# Substitutions in a minibinder against gamma-hexachlorocyclohexane dehydrochlorinase

The target is bacterial gamma-hexachlorocyclohexane dehydrochlorinase.

Target sequence: MSDLDRLASRAAIQDLYSDKLIAVDKRQEGRLASIWWDDAEWTIEGIGTYKGPEGALDLANNVLWPMFHECIHYGTNLRLEFVSADKVNGIGDVLLLGNLVEGNQSILIAAVFTDEYERRDGVWKFSKRNACTNYFTPLAGIHFAPPGIHFAPSGA

Starting binder sequence: SFRDSKTYKDILKMYRDLIKEAKELGFPDIAEFLENQLEEFKEKAREGQGEKKAKQYKAIALIVRNFFKNYKKRQ

A model of the two together, with the target as the first chain:
């Protein structure tokens, strides 16, 4: 594996890490579906495991998107370990600020992502994500700016 | 009716158990949050919206339960 290939691969994987968060926050079905291999598993501990693009859309449409008026994920501290030229392990942190539809209650969640990424036919995608919630708190006095803050890039 | 279902009764039990656990762990803010969520779920069920909303209320409970599990590992 060349140094250039390693750098390009790290950049592609960092985009995947951000794309998953953006796709959920901005409700971008196309982007959300595009980042998972068909056999990938997305586990949210305590909730369940969802398989492939179809599983990701199921989780989003039936659980995450109905749960929130708005949410914003801040993903940070992504560390990557190349297992091979085509397989990478990742660990990262996420902070979620959300306003629940039910009760109009704001919450803060922090979690750890433990990830696997694979390159197939020159394309990097998630093969596994485990989300483990380590912090949970209801928030008082948190208000979203009307009409909410959405960054809506074209597409996805 | 949905209020006679196992799903409804299971969600009520989850919330009651979590409210008790939140108080035992010293989280009165989480206990109050769960109490408010539970009362809203009961109202949705009375209004005929309970089955439609059940997944969301269960998901919140599962998140809190998993947080308590992880919190206790650190004690």
């Amino acid at each position: 594996m060349s140094d250039l290939d390693r750098l390009a691969s790290r950049a592609a994987i960092q985009d995947l890490y951000s794309d998953k968060l953006i796709a959920v926050d901005k409700r971008q079905e196309g982007r959300l579906a595009s980042i998972w291999w068909d056999d990938a598993e997305w586990t949210i501990e305590g909730i369940g495991t969802y398989k492939g693009p179809e599983g990701a859309l199921d989780l989003a449409n039936n659980v995450l998107w109905p749960m929130f008026h708005e949410c914003i994920h801040y993903g940070t501290n992504l560390r990557l370990e190349f297992v091979s030229a085509d397989k990478v392990n990742g660990i990262g942190d996420v902070l979620l600020l959300g306003n629940l539809v039910e009760g109009n209650q704001s919450i803060l969640i922090a979690a750890v992502f433990t990830d696997e990424y694979e390159r197939r036919d020159g394309v990097w995608k998630f093969s596994k994500r485990n989300a483990c919630t380590n912090y949970f708190t209801p928030l008082a006095g948190i208000h979203f700016a009307p009409p909410g803050i959405h960054f809506a890039p074209s597409g996805a | 009716s949905f209020r006679d279902s196992k799903t409804y009764k299971d969600i009520l039990k989850m919330y009651r158990d979590l409210i008790k656990e939140a108080k035992e762990l010293g989280f009165p803010d989480i206990a109050e949050f769960l109490e408010n969520q539970l009362e809203e779920f009961k109202e949705k069920a009375r209004e005929g919206q309970g089955e439609k909303k059940a997944k969301q209320y269960k998901a919140i409970a599962l998140i809190v339960r998993n947080f308590f599990k992880n919190y206790k590992k650190r004690q």

Every structure and binding outcome described here comes from computation rather than measurement.

(1) The first candidate carries Gln56Val in binder helix 3 and is predicted to improve binding. Both side chains lie against target Pro66 and Met67, so the compact, nonpolar valine probably suits this hydrophobic patch better than an amide does. Although binder Glu40 loses its hydrogen bond to the backbone of target Gly103, this candidate becomes the running best.

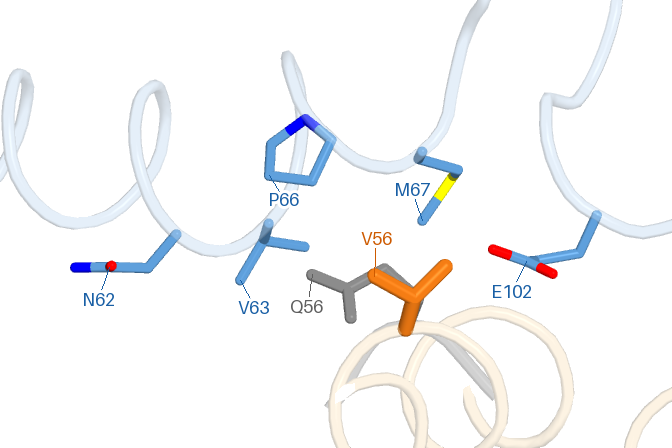
Gln56Val near target Pro66 and Met67, with the old side chain in gray, the new one in orange and target residues in blue. These views use one predicted model apiece and draw its polar contacts as dashes; only those that persist from model to model count as bonds in the text.

(2) Adding Gln37Ile, Lys55Val and Leu62Ile is predicted to impair binding. Binder Gln37 hydrogen-bonds to the backbone of target Glu102, whereas isoleucine can only rest against that residue. Binder position 55 still grazes target Asn62, and position 62 gains contact with target Ile47 as binder Ile63 loses it. The missing hydrogen bond is one plausible cost, and none of the substitutions is kept.

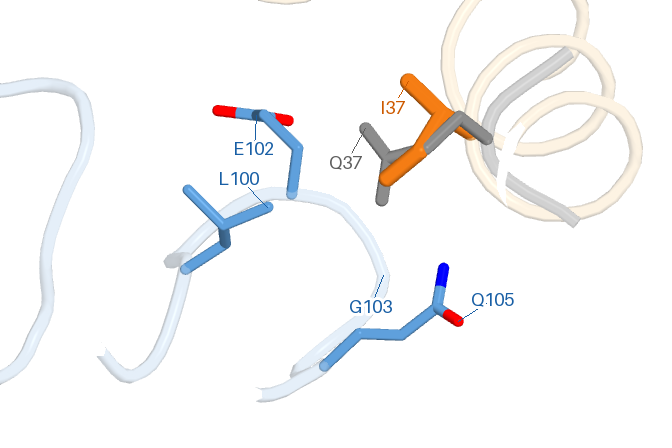
Gln37Ile beside target Leu100, Glu102, Gly103 and Gln105.

(3) Asn66Gly, Phe67Trp and Asn70Gly together are predicted to impair binding severely. Tryptophan retains the phenylalanine's contacts along target Asn134 to Phe136 and adds a backbone hydrogen bond. The glycines, however, give up packing against target Glu45 and Gly46 and a hydrogen bond to the backbone of target Thr133. They may also destabilize binder helix 3, so the candidate is dropped with no separate verdict on tryptophan.

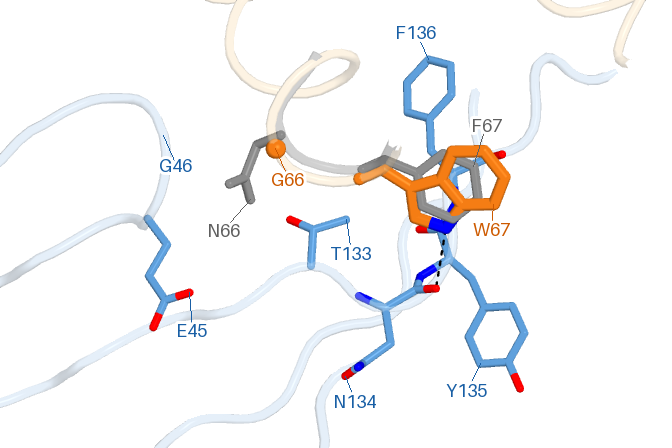
Phe67Trp and Asn66Gly with target Glu45, Gly46 and Thr133 to Phe136.

(4) With Thr7Lys, Glu40Leu and Val56Thr, binding is predicted to improve, and all three enter the running best. Binder position 7 has no lasting target contact, and Thr56 keeps target Met67 while losing Pro66. Binder Glu40 lies against target Gly103, whereas leucine only brushes that loop. Removing a negative charge near target Glu102 may relieve repulsion, although this effect is not isolated.

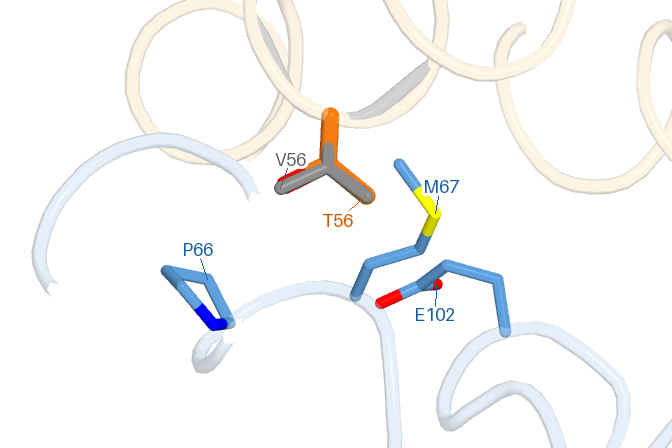
Val56Thr near target Pro66, Met67 and Glu102.

(5) The combination of Phe33Met, Leu40Arg and Ile63Thr is predicted to impair binding and is set aside. Methionine misses target Leu100 and Ile107, which the aromatic ring reaches, while threonine keeps target Phe136 but loses Ile47 and Met67. Reduced hydrophobic coverage probably outweighs anything the arginine gains against target Gly103.

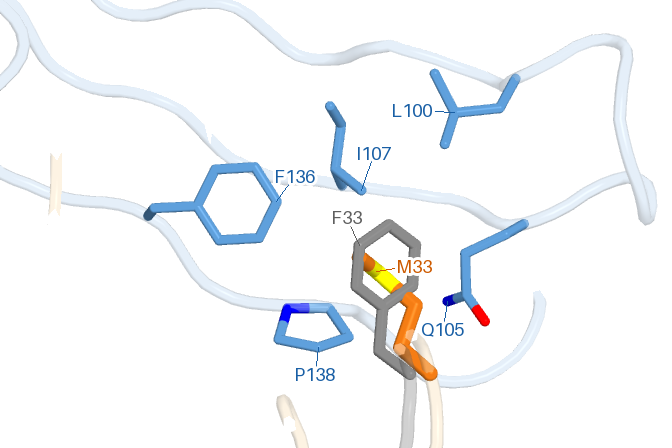
Phe33Met among target Leu100, Gln105, Ile107, Phe136 and Pro138.

(6) Gln37Lys, Lys53Asn and Lys55Trp are predicted to impair binding greatly. Binder position 37 keeps its backbone hydrogen bond, and the tryptophan bonds to the backbone of target Asn62 and meets target Val63. Asparagine, however, cannot reproduce the salt bridge from binder Lys53 to target Glu102. That loss may matter even though binder Lys44 forms a replacement bridge, and the running best stands.

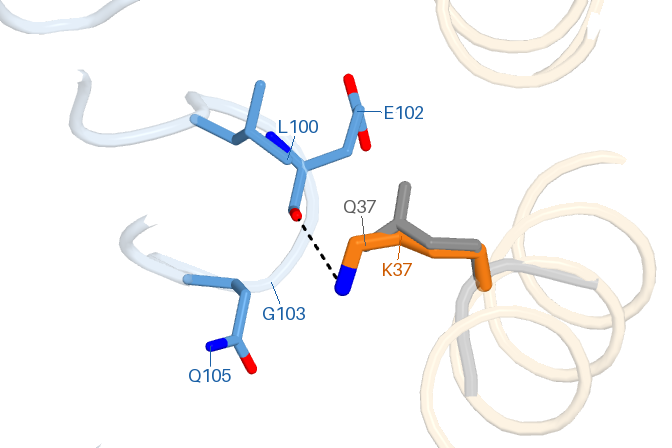
Gln37Lys beside target Glu102, Gly103 and Gln105.

(7) A candidate bearing Leu40Thr, Asn66Leu and Phe67Val is predicted to impair binding and is not retained. Binder position 40 remains peripheral, but Leu66 forfeits a hydrogen bond to the backbone of target Glu45. Valine touches target Thr133 and Phe136 without covering Asn134 and Tyr135 as the ring does. Binder Ile63 also loses target Met67 and Phe136, suggesting a looser fit along the helix.

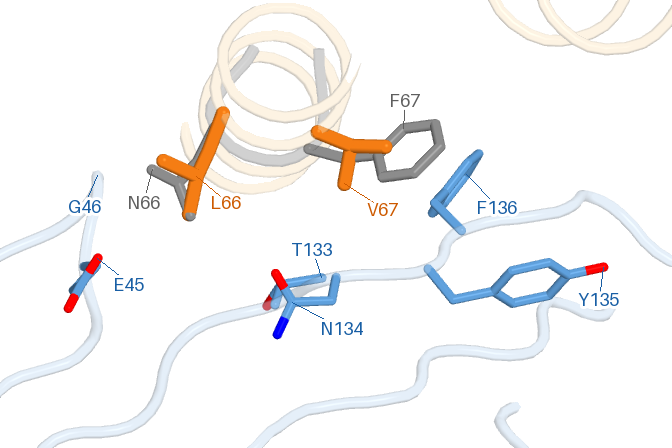
Phe67Val and Asn66Leu with target Glu45, Gly46 and Thr133 to Phe136.

(8) Thr56Val alone is predicted to leave binding about the same, so threonine stays. Valine regains target Pro66 alongside Met67, but either small, branched side chain appears adequate here. By inference, the gain in candidate 4 comes from Thr7Lys, Glu40Leu or both.

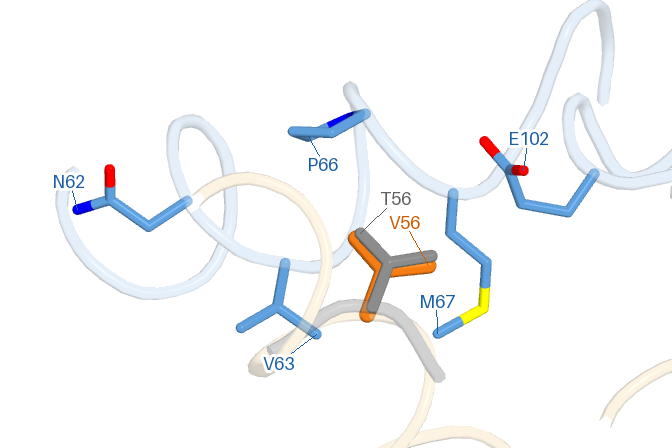
Thr56Val near target Pro66 and Met67.

(9) For Gln37Leu, Leu38Met and Ile63Leu, predicted binding is essentially unchanged, as is the running best. Binder Leu37 trades the backbone hydrogen bond for packing against target Glu102, and position 38 remains out of steady contact. Binder Leu63 keeps target Ile47 and Met67 but loses Phe136. The hydrogen bond thus seems dispensable in this setting, which cautions against blaming it alone for candidate 2.

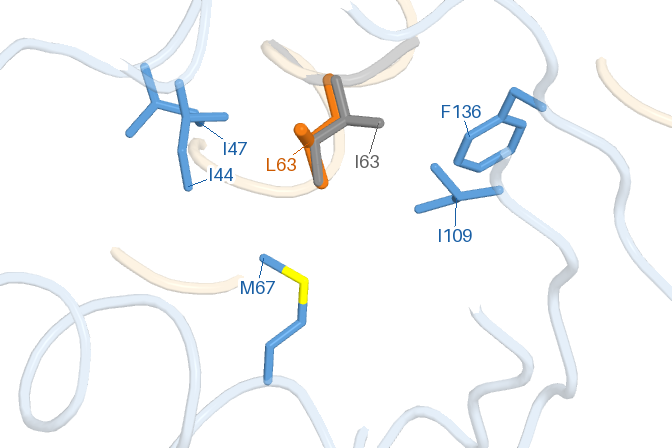
Ile63Leu among target Ile47, Met67, Ile109 and Phe136.

(10) The single substitution Val64Tyr is predicted to impair binding sharply and is rejected. Like valine, tyrosine contacts target Phe136, and it adds a hydrogen bond to that residue's backbone. Yet binder Ile30 and Phe33 both lose target Phe136, and the latter also loses target Ile107. The bulky ring probably crowds its neighbors away from the surface, at a cost that a hydrogen bond cannot repay.

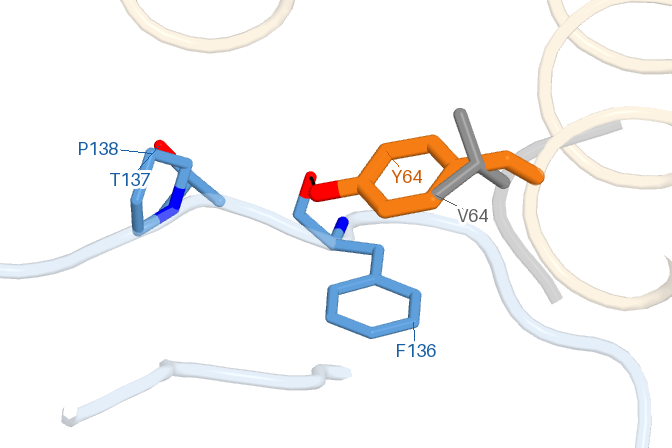
Val64Tyr beside target Phe136, Thr137 and Pro138.

(11) Phe33Asn, Tyr57Val and Asn70Leu are predicted to impair binding severely and are discarded. The binder cannot be placed reliably, so its new contacts are unknown. In the running best, these positions respectively cover the patch around target Ile107, hydrogen-bond to target Glu102 and bond to the backbone of target Thr133. Changing them together may remove too much support.

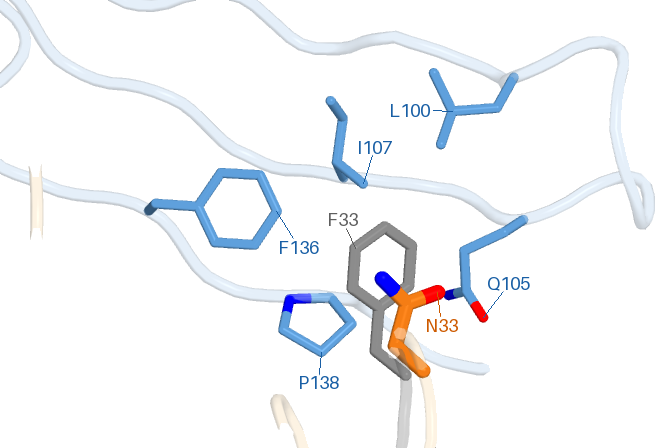
Phe33Asn with target Leu100, Ile107, Phe136 and Pro138.

(12) Introducing Met14Leu, Thr56Val and Arg74Gly is predicted to improve binding, giving a new running best. Valine restores contact with target Pro66, glycine removes a glancing contact with target Asn134, and binder position 14 has no steady contact either way. Elsewhere, binder Lys55 reaches target Val63, and binder Asn66 leaves target Gly46 and bonds to the backbone of target Thr133. Since Thr56Val alone is neutral, the other substitutions probably contribute, although their own contacts do not explain how.

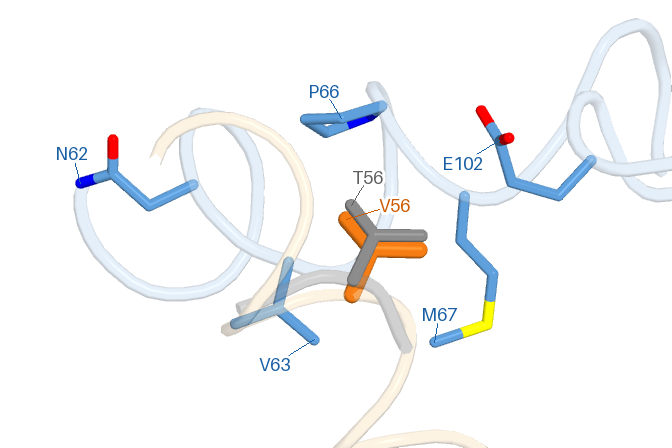
Thr56Val with target Asn62, Val63, Pro66 and Met67.

(13) Lys44Arg, Tyr57Pro and Ile63Met make little difference to predicted binding and are not adopted. Proline loses the tyrosine's hydrogen bond and packing with target Glu102, and binder Lys53 loses its salt bridge. Binder Arg44 now pairs with that glutamate, perhaps compensating. Methionine exchanges target Ile47, Thr133 and Phe136 for Met67 and Ile109. The contacts do not explain why a helix tolerates proline here.

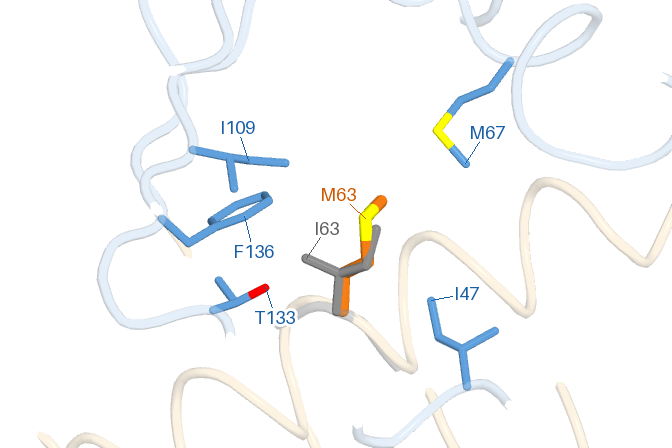
Ile63Met among target Ile47, Met67, Ile109, Thr133 and Phe136.

(14) Together, Lys53Met, Val64Leu and Phe67Glu are predicted to impair binding, so the running best holds. Methionine touches target Glu102 without a salt bridge, which binder Lys44 supplies instead, and leucine stays against target Phe136. Glutamate replaces much of the ring's packing with hydrogen bonds to the backbone of target Tyr135 and Phe136. Partly burying this charge may be costly, as may the separation of binder Phe33 from target Ile107.

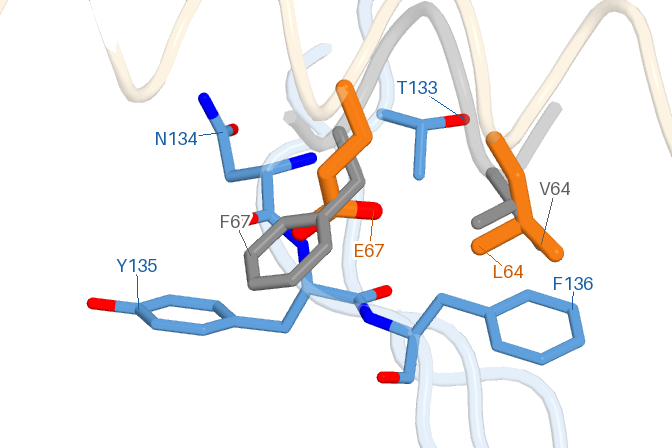
Phe67Glu and Val64Leu along target Thr133 to Phe136.

(15) The set Asp29Lys, Lys55Ser and Val56Tyr is predicted to impair binding and is left behind. Binder position 29 remains marginal near target Pro138, while serine loses the lysine's contacts with target Asn62 and Val63. Tyrosine keeps target Pro66 and Met67 and bonds to the backbone of target Glu102. The shortened lysine or the added bulk could be responsible, but the effects cannot be separated.

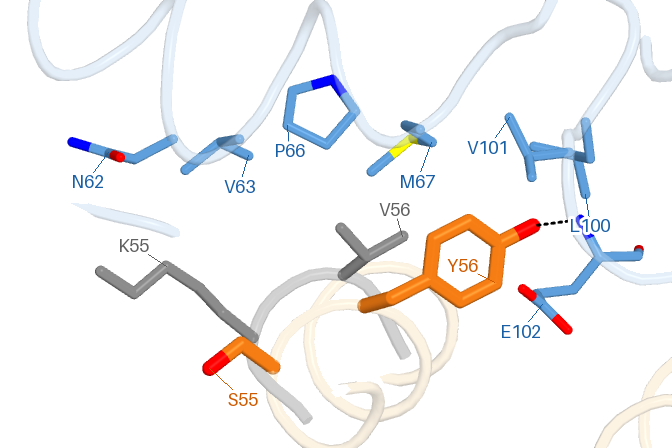
Val56Tyr and Lys55Ser near target Asn62, Val63, Pro66, Met67 and Glu102.

(16) With Phe33Leu, Leu40Val and Asn70Leu, predicted binding is greatly impaired, and the running best remains. Binder Leu33, like methionine earlier, fails to reach target Leu100 and Ile107, while position 40 stays peripheral. Binder Leu70 cannot hydrogen-bond to the backbone of target Thr133, and binder Asn66 loses its bond there too. Lost packing and lost polar anchoring plausibly add together.

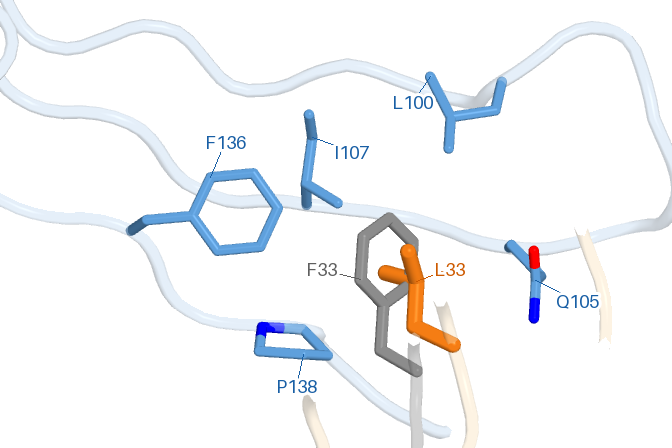
Phe33Leu among target Leu100, Gln105, Ile107, Phe136 and Pro138.

(17) Phe33Asn, Lys53Met and Phe67Leu are predicted to impair binding drastically and are not carried forward. No dependable model of the complex emerges. The likely explanation rests on the old contacts: both aromatic rings against target Phe136 disappear, along with the lysine that pairs with target Glu102.

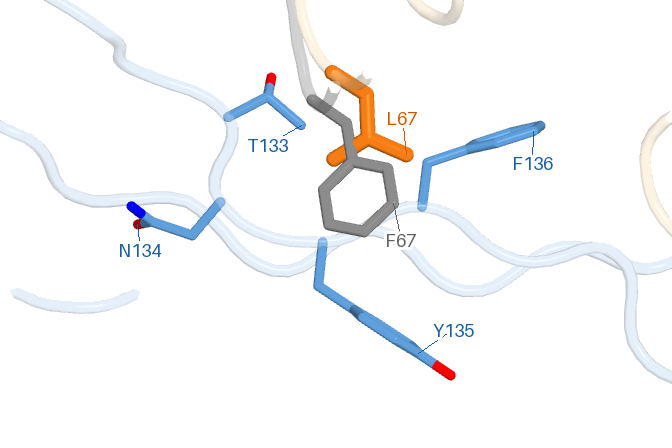
Phe67Leu with target Thr133, Asn134, Tyr135 and Phe136.

The best design overall is candidate 12, which differs from the start by Thr7Lys, Met14Leu, Glu40Leu, Gln56Val and Arg74Gly. It is predicted to bind far better than the starting binder, and its interface is modelled with confidence.

Final binder sequence: SFRDSKKYKDILKLYRDLIKEAKELGFPDIAEFLENQLELFKEKAREGQGEKKAKVYKAIALIVRNFFKNYKKGQ

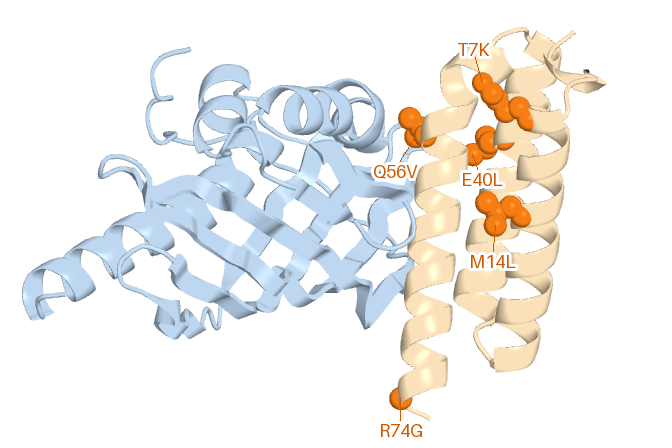
The final complex, with the target in pale blue, the binder in pale orange and side chains that differ from the start as orange spheres.

The predictions favor a hydrophobic core around target Phe136. Binder Phe33 spans target Leu100, Gln105, Ile107, Phe136 and Pro138, while binder Phe67 lies along target Asn134 to Phe136. Every candidate replacing either ring fares worse, although always with other substitutions present. Binder Ile30, Ile60, Leu62, Ile63 and Val64 complete the nonpolar face. Position 63 appears to accept leucine or methionine, whereas position 64 seems to need a small side chain. At binder position 56, valine or threonine suits the patch at target Met67, with the long Lys55 alongside.

Around this core, the predictions favor a positive partner for target Glu102, supplied by binder Lys53 or perhaps Arg44, and possibly an uncharged residue at binder position 40. They also favor asparagines at binder positions 66 and 70, which bond to the target backbone, while the hydrogen bonds of binder Gln37 and Tyr57 appear more negotiable. The changes to avoid are tyrosine at position 64 and, on the evidence of combined substitutions, smaller or polar replacements for the two phenylalanines and glycine or leucine in place of the two asparagines.